User: Which surface does this nanobody cover on its target, PTS sugar transporter subunit IIA from Verrucomicrobiota?

Target: MVESNRSLQLHLLLSRSTIVLSLQARTRDEVLRELAARVPGLEGRPERLEELVEALRDREELHSTGIGEGVALPHARQPLPHLSDRPVLVFGRHPGGVAFRAVDGRPVRLFFLMLAPDLTVHLAMLARISRLLRQVALREALMTAATPEAVIELLREAEARLDQGR

Starting nanobody: QVQLVESGGGLVQAGGSLRLSCAASGYTISNYNMGWFRQAPGKEREGVAAMMARGGYTLYADSVKGRFTISRDKGKNTVYLQMDSLKPEDTATYYCAAAPPNAIPGEFDHWGQGTQVTVSS

Predicted complex (target, then binder):
């Protein structure tokens, strides 16, 4: 029960379609929309996409999900099982950075949007990605990764080391 | 040293109510993330309710939403789980958990010993 979330492997949630190496958005709300558009199963469902965007915006208005050091973790206040019955992770990178009201006041360049089907997974995803992204080496490598496959491999390696060090 | 002690568990008939308490010592809970988790025999521990200090909001598992309420009494340094309309499937050991506000979101560092809740049909 206090064991690592080995069954939850974040790198397995990423694919070419959920990785954006060069975000075009220039504002917080544009970033949220650009990321949300990559969530599987929302194609051709504009009302579902709008629902997700509003949930993400509502959560950001409470207190920014920018955790410092150029990282933000957009997510809803609660799980949204009607939008996805499985965990979703979307990675976005903005080389120039976006003002996101992060806790340290710095622009955000690395975004991990998370969507969970239940409370247990919601909390576990937040914990796991936050722990991984405290590592300077991982953040720096993500900034220079040239392909979606490189991003996936970087996360895989970081997760493998986390699980072995448990 | 931080300690969490649950109380208020017991045997109750379906449809009944119980109120669990989690008394904290060694820190002030007003700025901590607090959570209730449960584990039935042969099952994995699952989240029941959480109160997130940053942003000031609560979360509930779908299976208990509308029936359970998490709250805190800052003066008594205590977190509660009010459980109404109890069902046999709510039978489990219930654990209180805590994390400081600057901890990783969703990660809980401190756990109580647990209190048994049994709901008879």
């Amino acid at each position: 029960m206090v064991e690592s979330n080995r069954s939850l492997q974040l790198h397995l949630l990423l694919s070419r379609s959920t990785i954006v190496l060069s975000l075009q958005a220039r504002t917080r709300d544009e970033v949220l929309r650009e990321l949300a558009a990559r969530v599987p199963g929302l194609e051709g469902r504009p009302e579902r996409l709008e629902e997700l965007v509003e949930a993400l915006r509502d959560r950001e208005e409470l207190h920014s999900t920018g955790i410092g050091e150029g990282v933000a973790l957009p997510h809803a206040r609660q799980p949204l099982p009607h939008l996805s019955d499985r965990p979703v992770l979307v990675f976005g990178r903005h080389p120039g950075g976006v003002a996101f009201r992060a806790v340290d006041g710095r622009p955000v360049r690395l975004f991990f949007l998370m969507l969970a089907p239940d409370l247990t997974v919601h909390l576990a995803m937040l914990a796991r990605i936050s722990r991984l992204l405290r590592q300077v080496a991982l953040r720096e490598a993500l900034m220079t990764a040239a392909t979606p496959e490189a991003v996936i491999e970087l996360l895989r390696e970081a997760e493998a080391r986390l699980d072995q060090g448990r | 040293q931080v300690q969490l002690v649950e109380s208020g568990g017991g045997l109750v008939q379906a449809g009944g109510s119980l109120r669990l308490s989690c008394a904290a010592s060694g820190y002030t809970i007003s700025n901590y993330n607090m959570g209730w988790f449960r584990q039935a025999p042969g099952k994995e521990r699952e989240g029941v309710a959480a109160m997130m200090a940053r942003g000031g909001y609560t979360l509930y598992a779908d299976s208990v939403k509308g029936r359970f309420t998490i709250s805190r009494d800052k003066g008594k340094n205590t977190v509660y789980l009010q459980m109404d309309s109890l069902k046999p499937e709510d039978t489990a050991t219930y654990y209180c958990a805590a994390a400081p506000p600057n901890a990783i979101p969703g990660e809980f560092d401190h756990w109580g010993q647990g209190t048994q809740v049994t709901v008879s049909s």

Expert: It covers a helical stretch of the target from Leu119 to Arg134, plus nearby patches around His63 and Arg77, a surface mixing leucines with arginines. Every structure and binding effect described here is computed, not measured.

User: What does G55I do in CDR2?

Expert: Predicted affinity is far lower. Binder Gly55 only grazes target Leu62, and with isoleucine the nanobody cannot be placed reliably. The loop may need glycine's small size or flexibility.

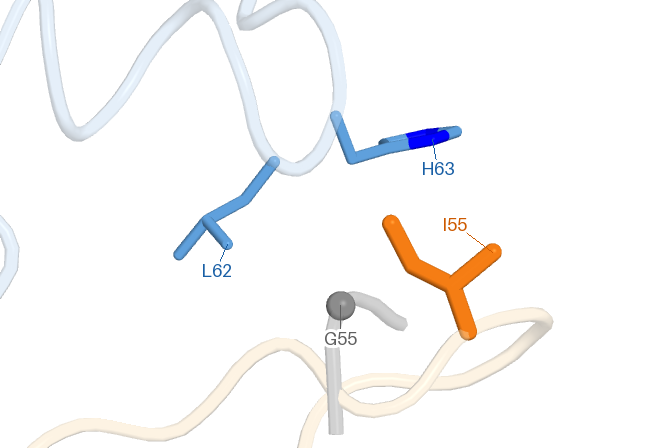
G55I beside target Leu62 and His63, with the old side chain gray, the new one orange and target residues blue. These views use one predicted model apiece and draw its polar contacts as dashes; the text follows the consensus of the predictions, so the two can differ.

User: And Y57I with I104L?

Expert: The pair greatly underperforms in silico. Binder Tyr57 hydrogen-bonds to target Arg59 and rests against Leu62 and Arg77, while binder Ile104 lies along the helix. The variant has no dependable pose, so neither mutation can be singled out.

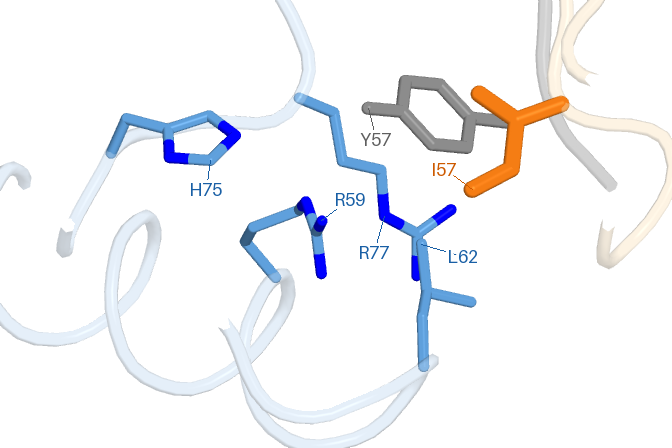
Y57I laid onto the earlier pose, near target Arg59, Leu62 and Arg77.

User: What about R54E with P105L?

Expert: The predicted effect is negative. Binder Glu54 keeps arginine's hydrogen bond to target His63. Binder Leu105 meets target Leu126 but loses proline's backbone hydrogen bond to Ala127, and binder Ile104 trades target Ala127 and Arg131 for Ile67. Either mutation could be responsible.

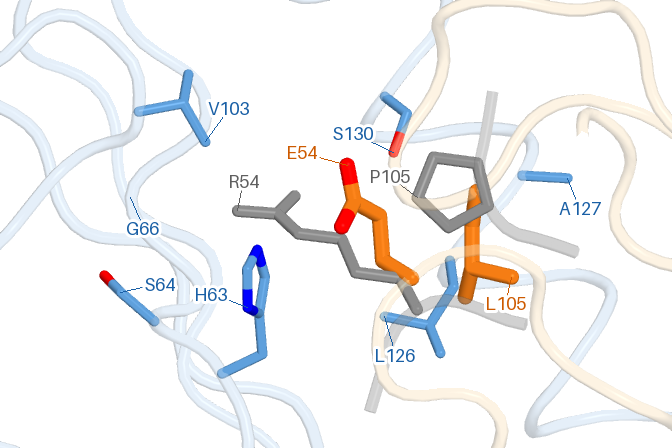
R54E and P105L with target His63, Leu126 and Ala127.

User: How does F108L fare in CDR3?

Expert: It gives a poorer predicted binder. Binder Phe108 leans on target Leu123, whereas leucine merely brushes Met1. The pose shifts, breaking the backbone bond to target Ala127 and binder Glu107's salt bridge to target Arg131, so the ring may help position the loop.

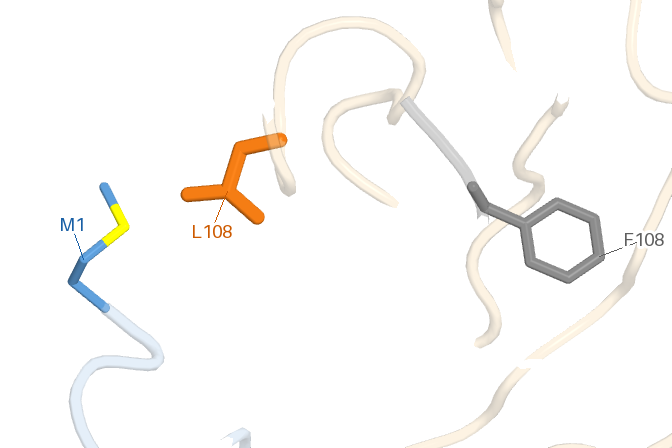
F108L near target Met1, with the old binder laid onto the new pose.

User: Suppose I104W and E107Y come together?

Expert: Predicted affinity is lower. Binder Trp104 keeps target Ala127 and Arg131 but loses Ser130 and Arg134. Binder Tyr107 touches target Asn5, Ala124 and Ala127 but cannot form glutamate's salt bridge, and the backbone bond to Ala127 also goes. Aromatic bulk apparently fails to replace those polar links.

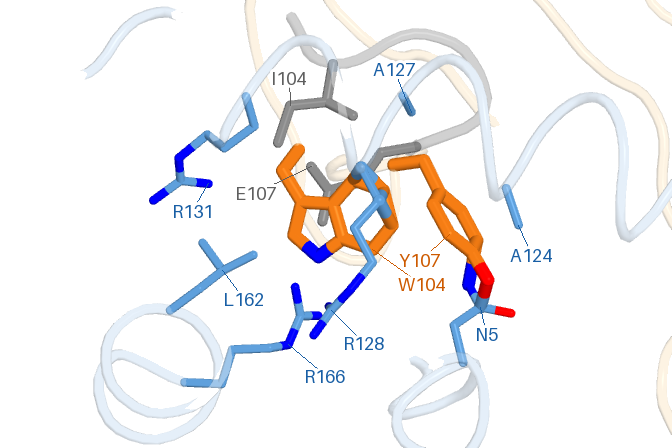
I104W and E107Y near target Asn5, Ala127 and Arg131, with the old binder laid onto the new pose.

User: What happens with R54H?

Expert: It underperforms in silico. Binder His54 still touches target His63 but lacks arginine's hydrogen bond, perhaps for want of reach. CDR3 also loses some contact with target Ala127 and Arg131.

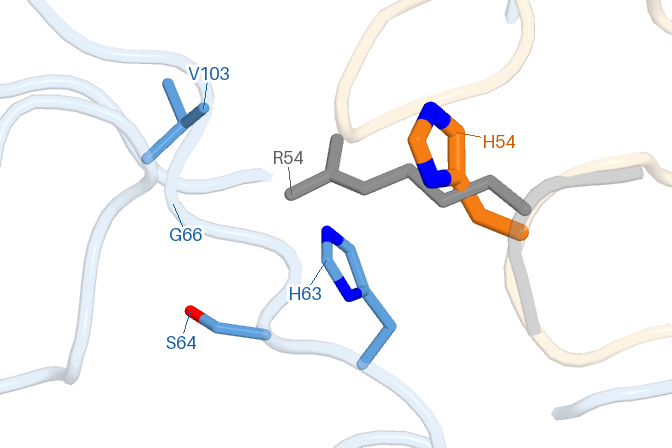
R54H beside target His63 and Ser64.

User: And L59W?

Expert: The predicted effect is strongly negative. Binder Leu59 nestles against target Gln78 and Leu119, and tryptophan leaves no trustworthy pose. Its double ring is probably too large for that space.

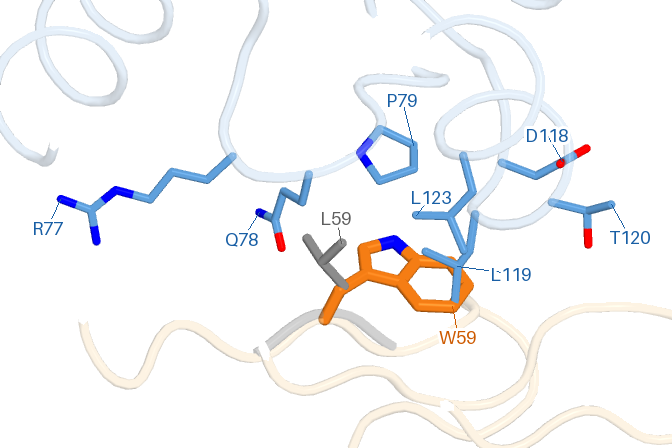
L59W laid onto the earlier pose, near target Gln78 and Leu119.

User: What does P105A do?

Expert: It gives a better predicted binder, which becomes the working design. Binder Ala105 gives up the backbone bond to target Ala127 and meets Leu126, while binder Ile104 moves from target Ala127 and Arg131 to Thr65 and Ile67. Removing proline's constraint may let the loop settle differently. Leucine makes similar contacts, so that earlier loss may reflect its bulk or the accompanying R54E.

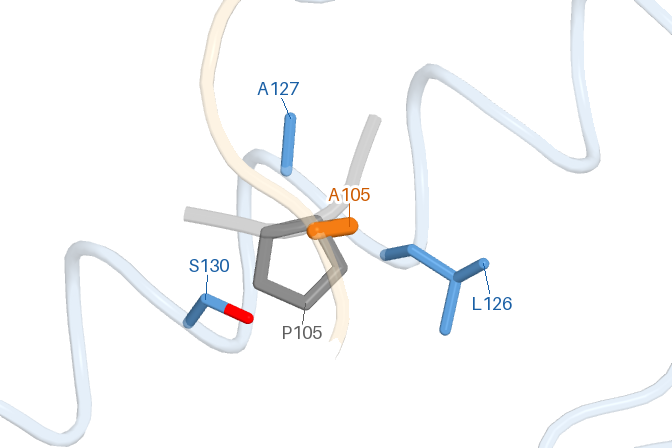
P105A with target Leu126, Ala127 and Ser130.

User: How about G55H with G106L?

Expert: Predicted affinity is far lower than the working design's. Both glycines make only faint contact. Binder His55 now touches target Leu62 and hydrogen-bonds to His63, and binder Leu106 reaches target Leu123 and Leu126. However, the pose shifts and binder Tyr57 stops packing against target Arg59. The new contacts may come at the expense of overall fit.

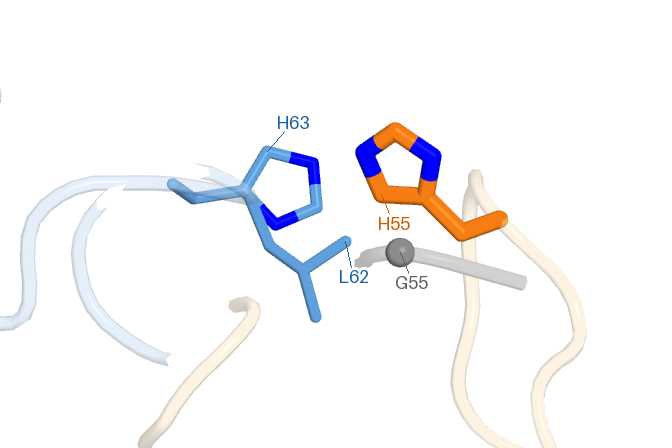
G55H near target Leu62 and His63, with the old binder laid onto the new pose.

User: What comes of Y57S?

Expert: This step greatly underperforms in silico. Binder Tyr57 spans target Arg59, Leu62 and Arg77, and with serine no reliable placement emerges. A hydroxyl seems insufficient without the ring's reach and surface.

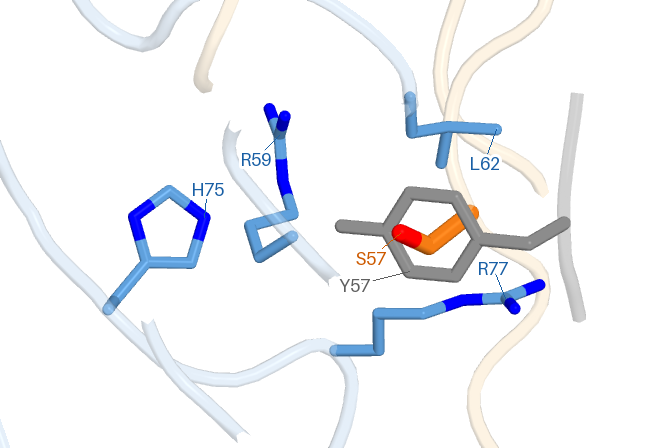
Y57S with target Arg59, Leu62 and Arg77.

User: And Y57M with L59D?

Expert: That is a much poorer predicted binder, again with an uncertain pose. Methionine lacks tyrosine's ring and hydroxyl, and aspartate would put a charge where binder Leu59 meets nonpolar target Leu119. Both plausibly hurt.

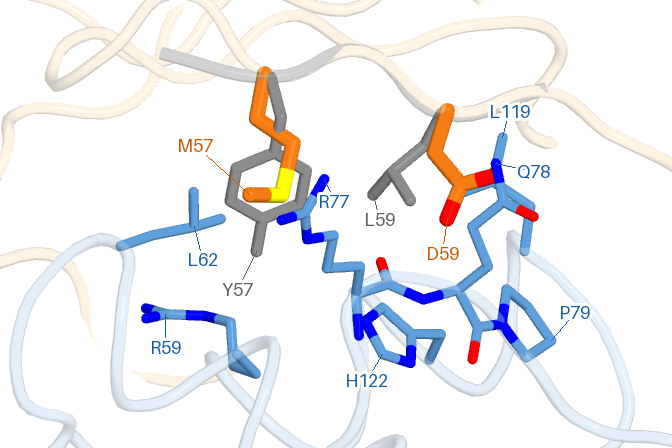
Y57M and L59D laid onto the earlier pose, near target Arg59, Arg77 and Leu119.

User: What about R54T with Y57W?

Expert: The predicted effect is strongly negative, and the nanobody sits differently. Binder residue 54 leaves target His63 and Ser64 for Ser130. Binder residue 57 leaves target Arg59, Leu62 and Arg77 for Thr65, Ile67, Leu73 and His75. The original pair may help set the orientation.

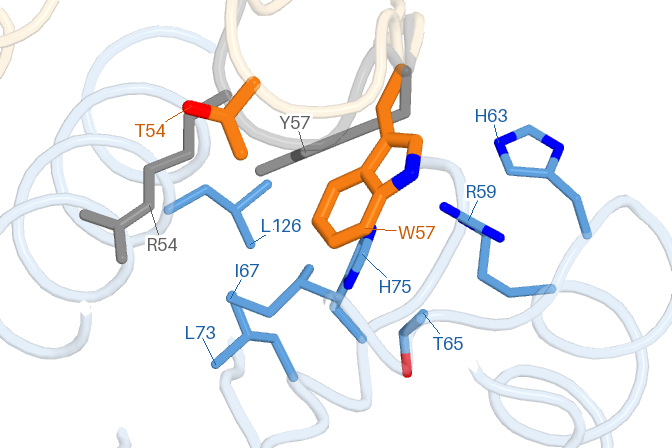
R54T and Y57W near target Thr65, Ile67, Leu73 and His75, with the old binder laid onto the new pose.

User: How does E107L fare?

Expert: Predicted affinity is much lower. Binder Glu107 forms a salt bridge with target Arg131, whereas leucine just rests on Ala127. This single mutation suggests that negative charge matters beside the helix's arginines.

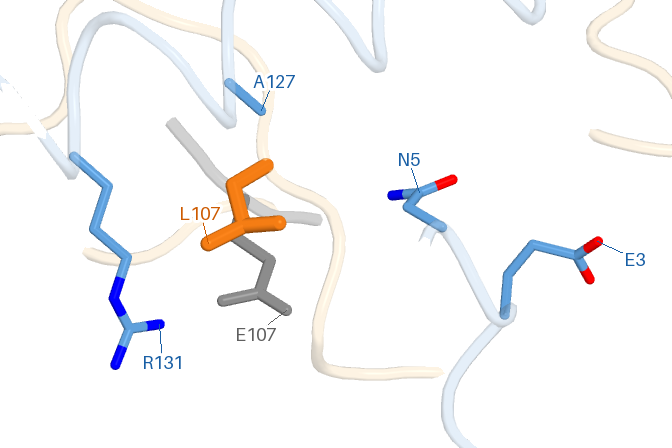
E107L with target Ala127 and Arg131.

User: And G106F?

Expert: It outperforms the working design in silico and is carried forward. Glycine scarcely reaches target Ala127, while binder Phe106 covers target Leu123, taking over from binder Phe108. Binder Tyr57 exchanges its hydrogen bond to target Arg59 for one to the Arg77 backbone, and binder Glu107 gains contact with target Ala127 and a hydrogen bond to Ser130. A nonpolar ring plausibly suits this leucine, hinting that G55H burdens the earlier pair, though G106L is never tested alone.

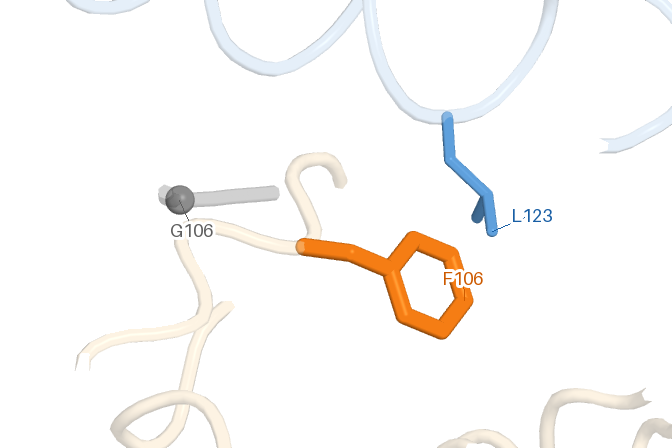
G106F beside target Leu123.

User: What happens with A103H and I104V?

Expert: The predicted effect is positive, and both join the working design. Binder Ala103 hydrogen-bonds through its backbone to target Arg59 and His63. Histidine keeps the first bond, lies against target His63, Ile67 and Val103, and bonds to the Ser64 backbone. Binder Val104 retains isoleucine's contacts with target Thr65, Ile67 and Leu73, while the bond to target Ser130 disappears. Histidine's added contacts could explain the gain, but neither mutation is isolated.

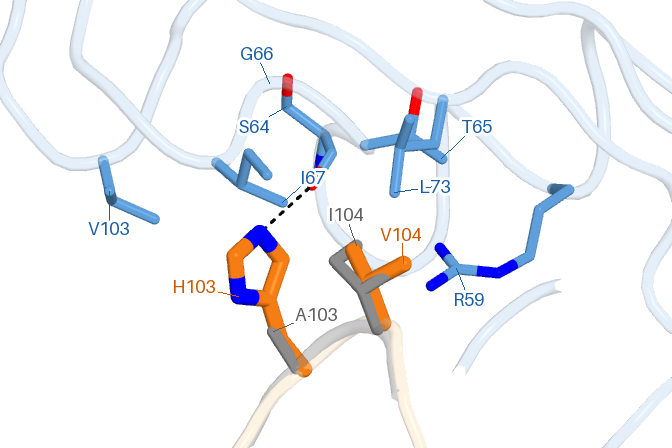
A103H and I104V with target Arg59, Ser64, Ile67, Leu73 and Val103.

User: What does F108W do?

Expert: It makes a poorer predicted binder. Binder Phe108 now only skims target Leu123. Tryptophan presses against it, and binder Glu107 gains contact with target Arg131, so the contacts do not explain the loss.

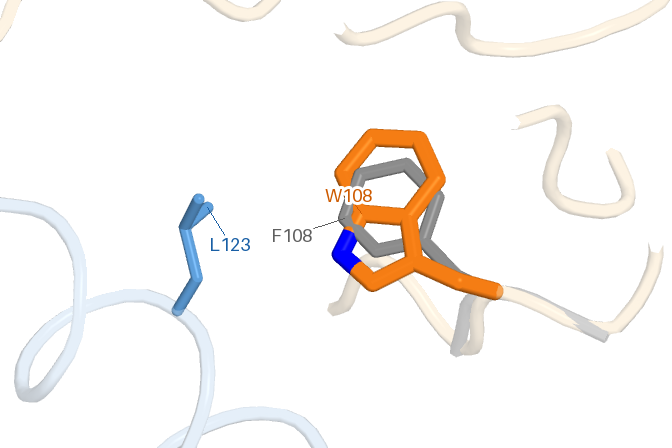
F108W beside target Leu123.

User: Which design comes out best overall?

Expert: The one carrying A103H, I104V, P105A and G106F, a far better predicted binder than the start, with a confidently modelled interface.

Final nanobody: QVQLVESGGGLVQAGGSLRLSCAASGYTISNYNMGWFRQAPGKEREGVAAMMARGGYTLYADSVKGRFTISRDKGKNTVYLQMDSLKPEDTATYYCAAAPPNHVAFEFDHWGQGTQVTVSS

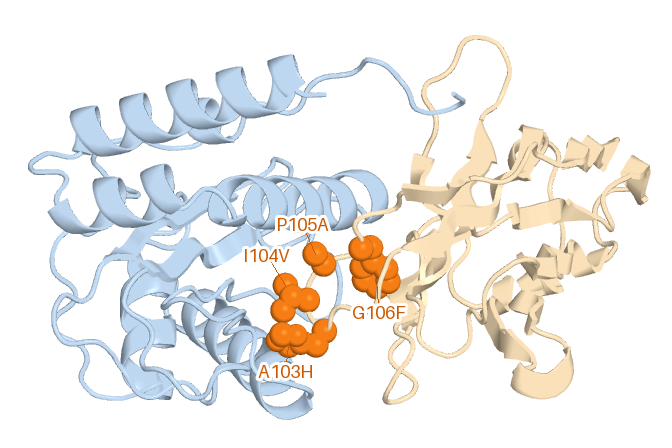
The final complex, with the target pale blue, the binder pale orange and side chains that differ from the start as orange spheres.

User: So what does this target want from a binder?

Expert: In the binder's CDR2, the predictions favor keeping Arg54, a small Gly55, the ring and hydroxyl of Tyr57 by target Leu62 and Arg77, and a medium, nonpolar Leu59 against target Leu119. The framework adds support, with binder Phe37 on target Leu123 and binder Gly47 hydrogen-bonded to target Thr120.

In CDR3, they favor His103 and Val104 together around target Ile67, a small Ala105 at target Leu126, an aromatic Phe106 over target Leu123, and an acidic Glu107, which finally pairs with target Arg134. Binder Phe108 is preferred to leucine or tryptophan.

They disfavor bulk at binder positions 55 and 59, replacing Tyr57 and removing the charge at 107. Extra contacts alone do not ensure higher predicted affinity, especially when the pose moves.